Scientist: A lone methionine sits at the end of an acid-rich helix on our target, a RimJ/RimL family protein N-acetyltransferase from Flavobacteriaceae. A 66-residue minibinder lies against that helix.

The target sequence is MKTFKLLTDRLLLKSVEVSNLSEVHELLSIPEVDQYNALGIPTNKEVTNVYLQEWIDDFEMRKEFVFSIQNIANEEFMGLVSLKIGNPKYSIGSIWYKLHPDFWSKGYATESARRILKFSFEEIGLHRVEAGCAIENIGSVRVLEKIGMIKEGHKRKVLPLKTGWSDNYEFAMLEEDWK

The starting binder is SRELRETRSALYSLFRERAGGLSEEQQEKLAKFANGFDSFSPEDQAYYGDLIRRDKDAYLAAVLAR

Predicted starting complex, target first:
Amino acid sequence: MKTFKLLTDRLLLKSVEVSNLSEVHELLSIPEVDQYNALGIPTNKEVTNVYLQEWIDDFEMRKEFVFSIQNIANEEFMGLVSLKIGNPKYSIGSIWYKLHPDFWSKGYATESARRILKFSFEEIGLHRVEAGCAIENIGSVRVLEKIGMIKEGHKRKVLPLKTGWSDNYEFAMLEEDWK
Amino acid sequence: SRELRETRSALYSLFRERAGGLSEEQQEKLAKFANGFDSFSPEDQAYYGDLIRRDKDAYLAAVLAR
Repeated sequence: MKTFKLLTDRLLLKSVEVSNLSEVHELLSIPEVDQYNALGIPTNKEVTNVYLQEWIDDFEMRKEFVFSIQNIANEEFMGLVSLKIGNPKYSIGSIWYKLHPDFWSKGYATESARRILKFSFEEIGLHRVEAGCAIENIGSVRVLEKIGMIKEGHKRKVLPLKTGWSDNYEFAMLEEDWK
Repeated sequence: SRELRETRSALYSLFRERAGGLSEEQQEKLAKFANGFDSFSPEDQAYYGDLIRRDKDAYLAAVLAR
């Protein structure tokens, strides 16, 4: 598979690879990262490898572009960020990210998500990019606001978390909103 | 190849669809089988590739019985 890279001032966003298995498994197994995740913690590395291999295949098929977030200077793994492509007819994508807690509150989530918006509108050519997050996930709400996405809705009891059904905020950005 | 990639996609899709109802041991078995598919003999690739396309329940039962 060919490696695909996106750059920011501080970050290297690199298409996920087989060699990322341990780092991805460790990230997905952190309770604080899993807190607002409906999929839950993978039970073992074989389960994580199913997700990783599917992400690698989907990248080639242009169904979903999952990137590792790395420090540009030393390539330290920090998390994942993704653009998922919906039905091509509608030209809509959605983004998600997961960041290792050691890297929270340093602007890395905002920086990586903004770069994915650039990729979405300028390279892929999407009309619209969406994102949802649990209403209790204040950190993600702030990230989505900082990158200029607009809150369009509030879905009731849509997310099956360990703590019970949770509400989601629904955010979007249109291509005309992108500078 | 395209055919191999399509078969892998079906194996991964079945895992996501069914894993939640399985024990940790069964999940590991199913995941290991899907992850190792590319390394199977051509005979086994053809057999299980055809099985998953025809009958997902039979595929699941066969893999878990191993």

How do they meet?

Colleague: All the structures and outcomes here are computed predictions, and none comes from an experiment. The binder's first helix follows the target from Met61, past the acidic Asp57 and Glu54, to a hydrophobic patch of Val47, Val50 and Tyr51. Its second helix meets the target's Glu46 and Asn49, along with the loop residues Thr43 and Asn44.

Scientist: What does R5Y do in the first helix?

Colleague: It ranks better and becomes the running best. Binder Arg5 forms a salt bridge with target Asp57 and touches Met61. Tyrosine gives up the bridge, but rests against both residues and hydrogen bonds to target Asp58. A ring with a polar tip seems to suit this mixed surface. Elsewhere, binder Asn35 trades its hydrogen bond to target Asn49 for contact with Val50.

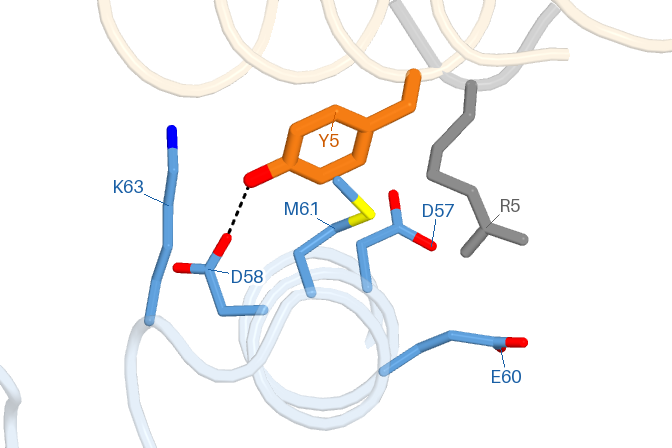
R5Y, with the old side chain in gray, the new one in orange, and target Asp57, Asp58 and Met61 among the residues in blue. These views use one predicted model apiece and draw its polar contacts as dashes; only those that persist from model to model count as bonds in the text.

Scientist: And Y5L at the same position?

Colleague: That candidate ranks worse, so Tyr5 stays. Leucine touches target Asp57, Glu60 and Met61 but cannot hydrogen bond to Asp58, which suggests that nonpolar bulk alone is not enough. Binder Asn35 also returns to its earlier contacts.

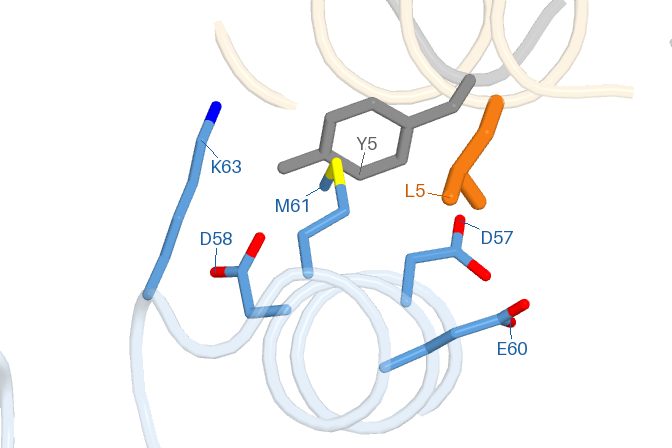
Y5L beside target Asp57, Asp58, Glu60 and Met61.

Scientist: What about R2W, near the binder's amino terminus?

Colleague: It is predicted to be harmless, ranking about the same, and is not carried forward. Arginine and tryptophan both lean on target Met61, so the large ring finds no new partner.

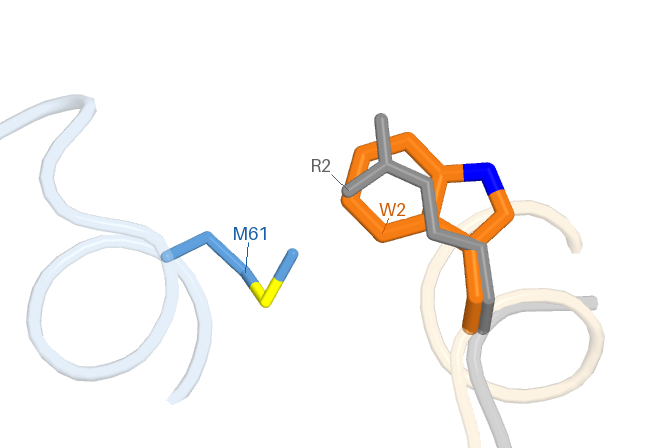
R2W next to target Met61.

Scientist: How does N35G fare in the second helix?

Colleague: It ranks far worse. Binder Asn35 hydrogen bonds to both the backbone and the side chain of target Glu46, and lies against Asn49 and Val50. With glycine, the binder has no reliable placement, so any explanation is an inference. Glycine has no side chain to make those bonds, and its flexibility may also loosen the helix.

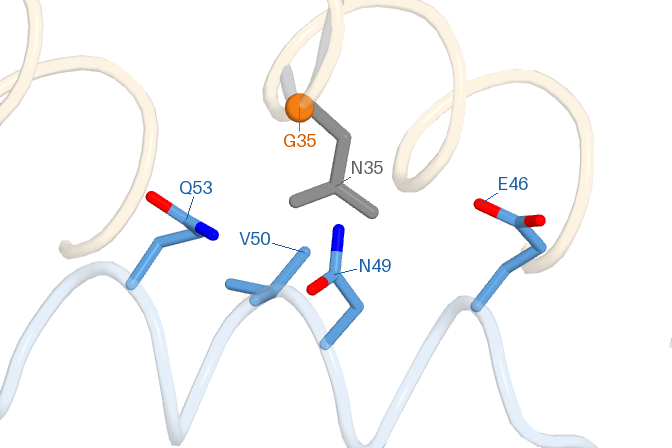
N35G with target Glu46, Asn49, Val50 and Gln53.

Scientist: One turn earlier, what happens with A31Y?

Colleague: The binder is predicted to bind far more weakly. Its Ala31 tucks a methyl group against target Glu46 and Val47. The tyrosine version gives no trustworthy arrangement, plausibly because the ring cannot fit where the helices come so close.

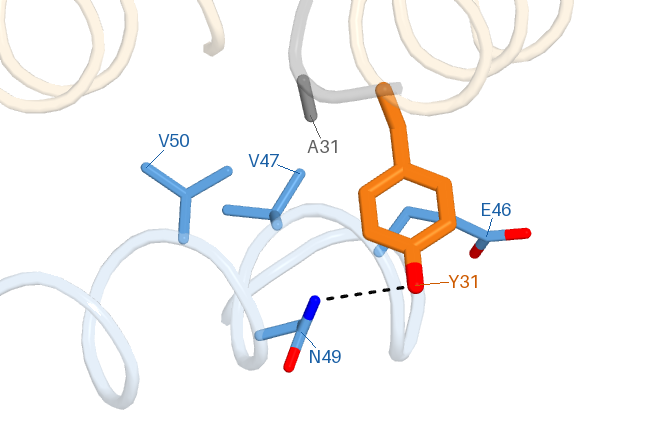
A31Y facing target Glu46, Val47, Asn49 and Val50.

Scientist: Back on the first helix, what of R16A?

Colleague: It is predicted to be very harmful. Binder Arg16 lies along target Tyr51 and forms a salt bridge with Glu54. Alanine has neither the reach nor the charge for this, which probably explains why the complex becomes uncertain.

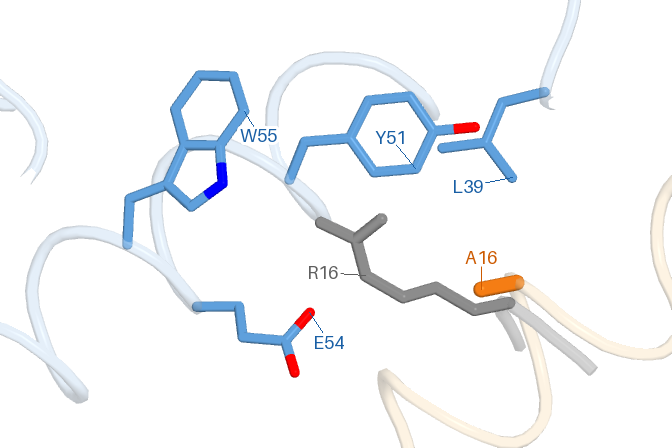
R16A near target Leu39, Tyr51, Glu54 and Trp55.

Scientist: And its neighbor, with F15A?

Colleague: That ranks worse. Binder Phe15 covers target Val47 and Val50, whereas alanine reaches only Val50, so less of the hydrophobic patch is likely to be buried. Binder Asn35 also exchanges its Val50 contact for a hydrogen bond to target Asn49.

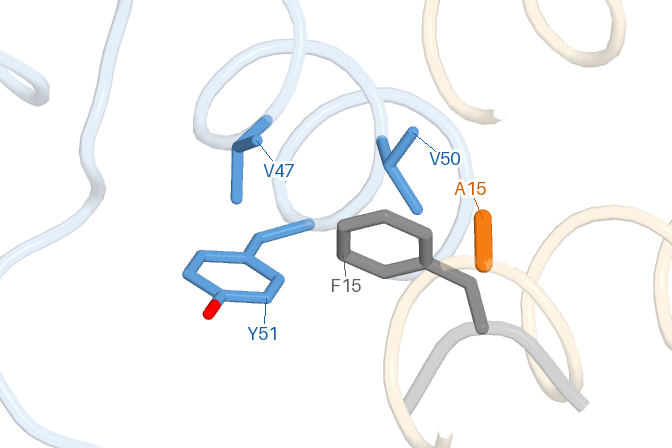
F15A opposite target Val47, Val50 and Tyr51.

Scientist: What does Y12Q give?

Colleague: Much weaker predicted binding. The ring of binder Tyr12 spans target Val50, Gln53 and Glu54 in the middle of the site. The glutamine candidate cannot be placed with confidence. It can still offer hydrogen bonds, so the broad aromatic face may be what it lacks.

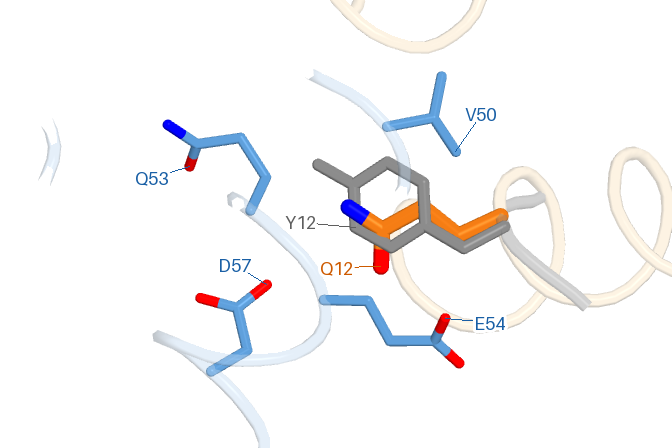
Y12Q with target Val50, Gln53, Glu54 and Asp57.

Scientist: How about Q27Y, across from the target's loop?

Colleague: It ranks far worse than the running best. Binder Gln27 hydrogen bonds to target Thr43, while tyrosine leaves the binding geometry unresolved. A rigid ring may be unable to put its hydroxyl where the flexible glutamine puts its amide.

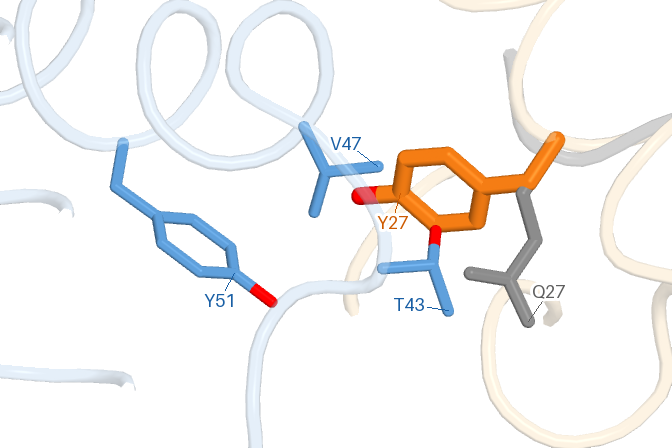
Q27Y, laid onto the earlier design's pose, with target Thr43, Val47 and Tyr51.

Scientist: What is the outcome for A31V?

Colleague: This replacement is predicted to be very harmful. Alanine's fit against target Glu46 and Val47 gives way to a complex too uncertain to read. Valine is much smaller than tyrosine, yet both fare badly, which suggests very little spare room. Its branched side chain is also less favorable in a helix.

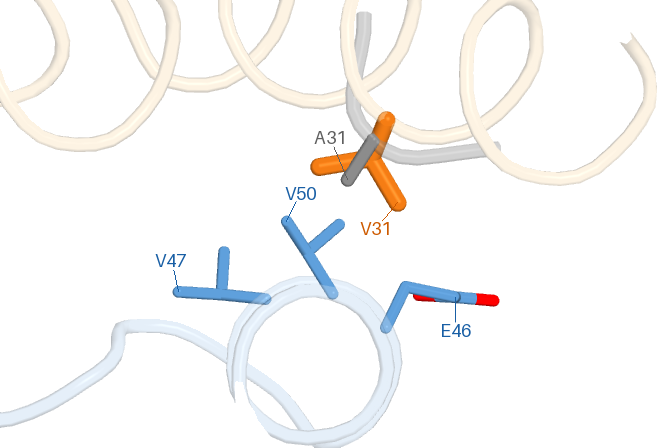
A31V beside target Glu46, Val47 and Val50.

Scientist: And R8D on the first helix?

Colleague: It is predicted to bind far more weakly. Binder Arg8 forms a salt bridge with target Asp57, and aspartate would bring a negative charge to that acidic stretch. Repulsion is a reasonable guess, although there is no dependable structure to show it.

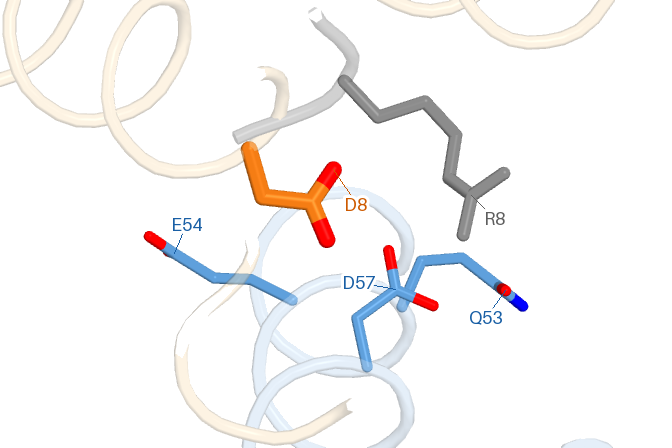
R8D, laid onto the earlier design's pose, with target Gln53, Glu54 and Asp57.

Scientist: Where does F15H rank?

Colleague: Far worse, a larger drop than alanine causes there. Phenylalanine's contacts with target Val47 and Val50 have no reliable counterpart in this candidate. Since histidine keeps a ring, size alone is an unlikely cause. Burying its polar nitrogens against valines may cost more than leaving a gap.

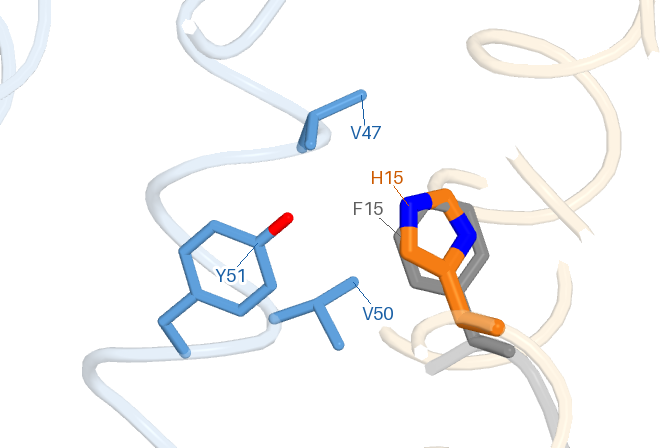
F15H facing target Val47, Val50 and Tyr51.

Scientist: What does Q27I do?

Colleague: It is predicted to be harmful. Isoleucine loses the hydrogen bond to target Thr43 and only grazes that residue and Val47. Binder Glu28 also loses touch with target Asn44, while binder Asn35 swaps its Val50 contact for a hydrogen bond to Asn49. Taken with the tyrosine result, this points to a preference for a flexible polar side chain, and Gln27 stays.

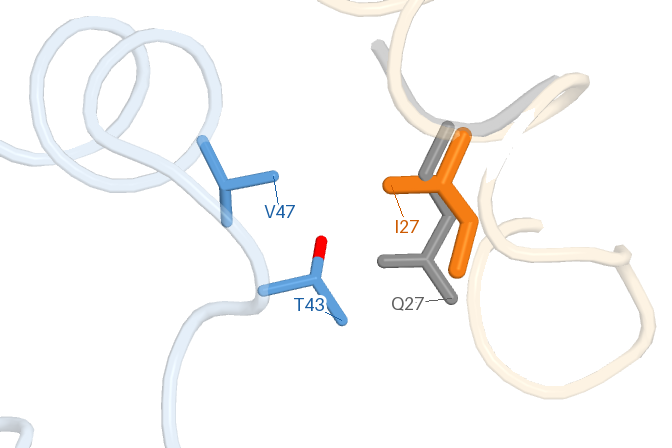
Q27I near target Thr43 and Val47.

Scientist: And next door, E28T?

Colleague: It is predicted to bind more tightly, and joins Tyr5 in the running best. Binder Glu28 simply rests against target Asn44, whereas threonine hydrogen bonds to it. Binder Asn35 also regains its bond to target Asn49. Removing a negative charge near target Glu46 might contribute too, but this candidate cannot separate those effects.

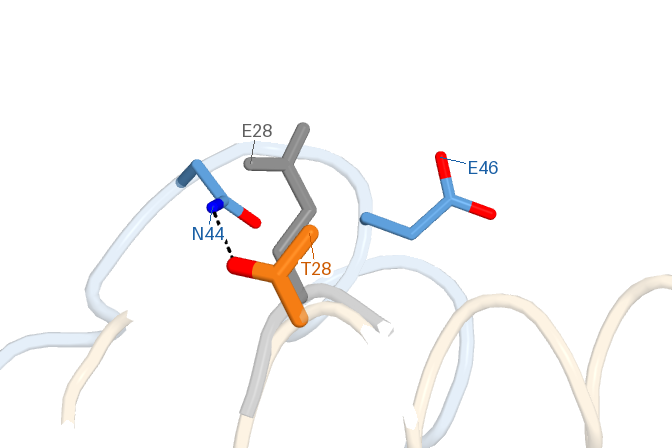
E28T with target Asn44 and Glu46.

Scientist: What about A34I, further along the second helix?

Colleague: It is predicted to be helpful and is carried forward. Binder Ala34 has no steady contact with the target, but isoleucine reaches Val50, a natural partner for a nonpolar side chain. The neighbors adjust: binder Tyr12 and Asn35 both give up Val50, and Tyr12 now touches and hydrogen bonds to target Asp57. The gain could come from the new hydrophobic contact, the rearrangement, or both.

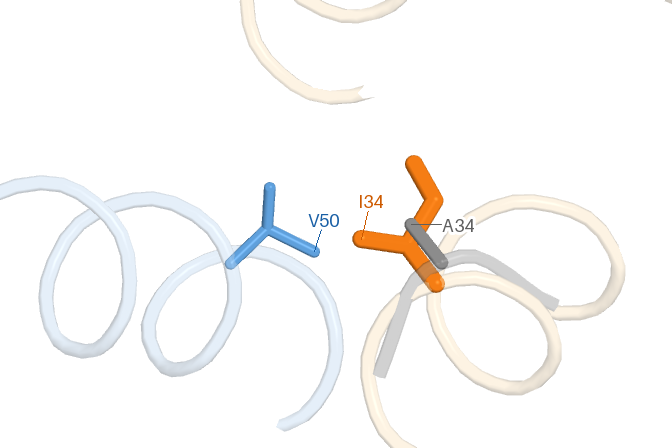
A34I next to target Val50.

Scientist: With those replacements in place, how does Y5R compare?

Colleague: It ranks worse, so the running best keeps Tyr5. Arginine retains only the contact with target Met61, losing both the Asp57 contact and the Asp58 hydrogen bond. It does not recover the salt bridge it makes in the starting design, so an acid nearby is no guarantee that an arginine will pair with it.

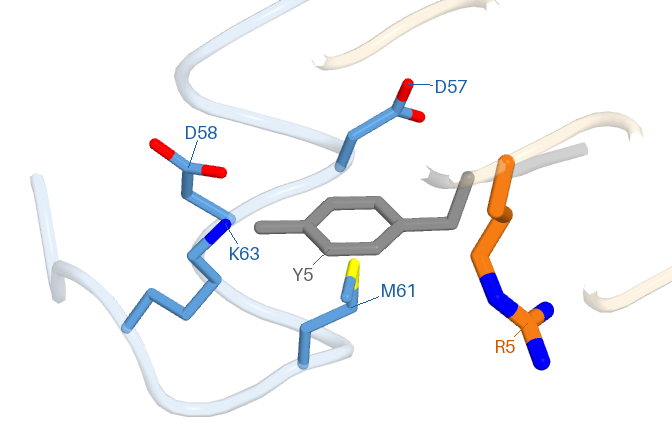
Y5R beside target Asp57, Asp58, Met61 and Lys63.

Scientist: Which design ranks best overall?

Colleague: The one carrying R5Y/E28T/A34I. It ranks far better than the start, and its interface is predicted with confidence.

Its sequence is SRELYETRSALYSLFRERAGGLSEEQQTKLAKFINGFDSFSPEDQAYYGDLIRRDKDAYLAAVLAR

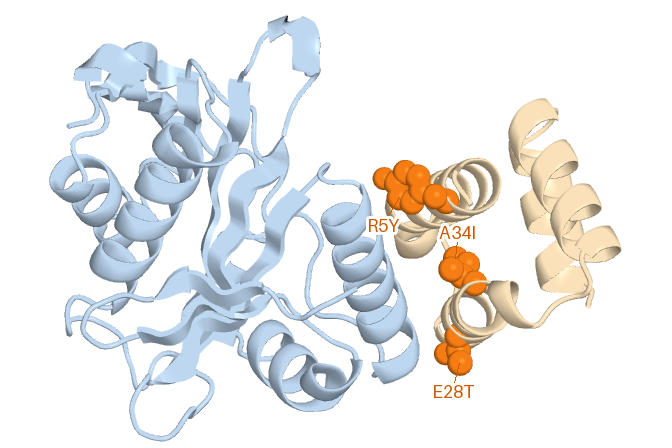
The whole final complex, with the target in pale blue, the binder in pale orange and the R5Y/E28T/A34I side chains as orange spheres.

Scientist: So what does this target want from a binder?

Colleague: On the binder's first helix, the predictions favor Arg8 and Arg16 to pair with target Asp57 and Glu54. They favor tyrosines at positions 5 and 12, which combine broad contact with hydrogen bonds to target Asp58 and Asp57, and a nonpolar ring at position 15 over target Val47, Val50 and Tyr51.

On the second helix, they favor hydrogen bonding side chains: Gln27 for target Thr43, Thr28 for target Asn44, and Asn35 for target Glu46 and Asn49. Among these sit a small Ala31 where the helices meet and a larger, hydrophobic Ile34 that reaches target Val50.

The predictions argue against added bulk at binder position 31, an acid at 8, a polar or small residue at 15, and tyrosine or isoleucine at 27. They also disfavor cutting back Arg16 or Asn35, or giving up either tyrosine's ring. Tryptophan at position 2, on the edge of the site, brings no predicted gain.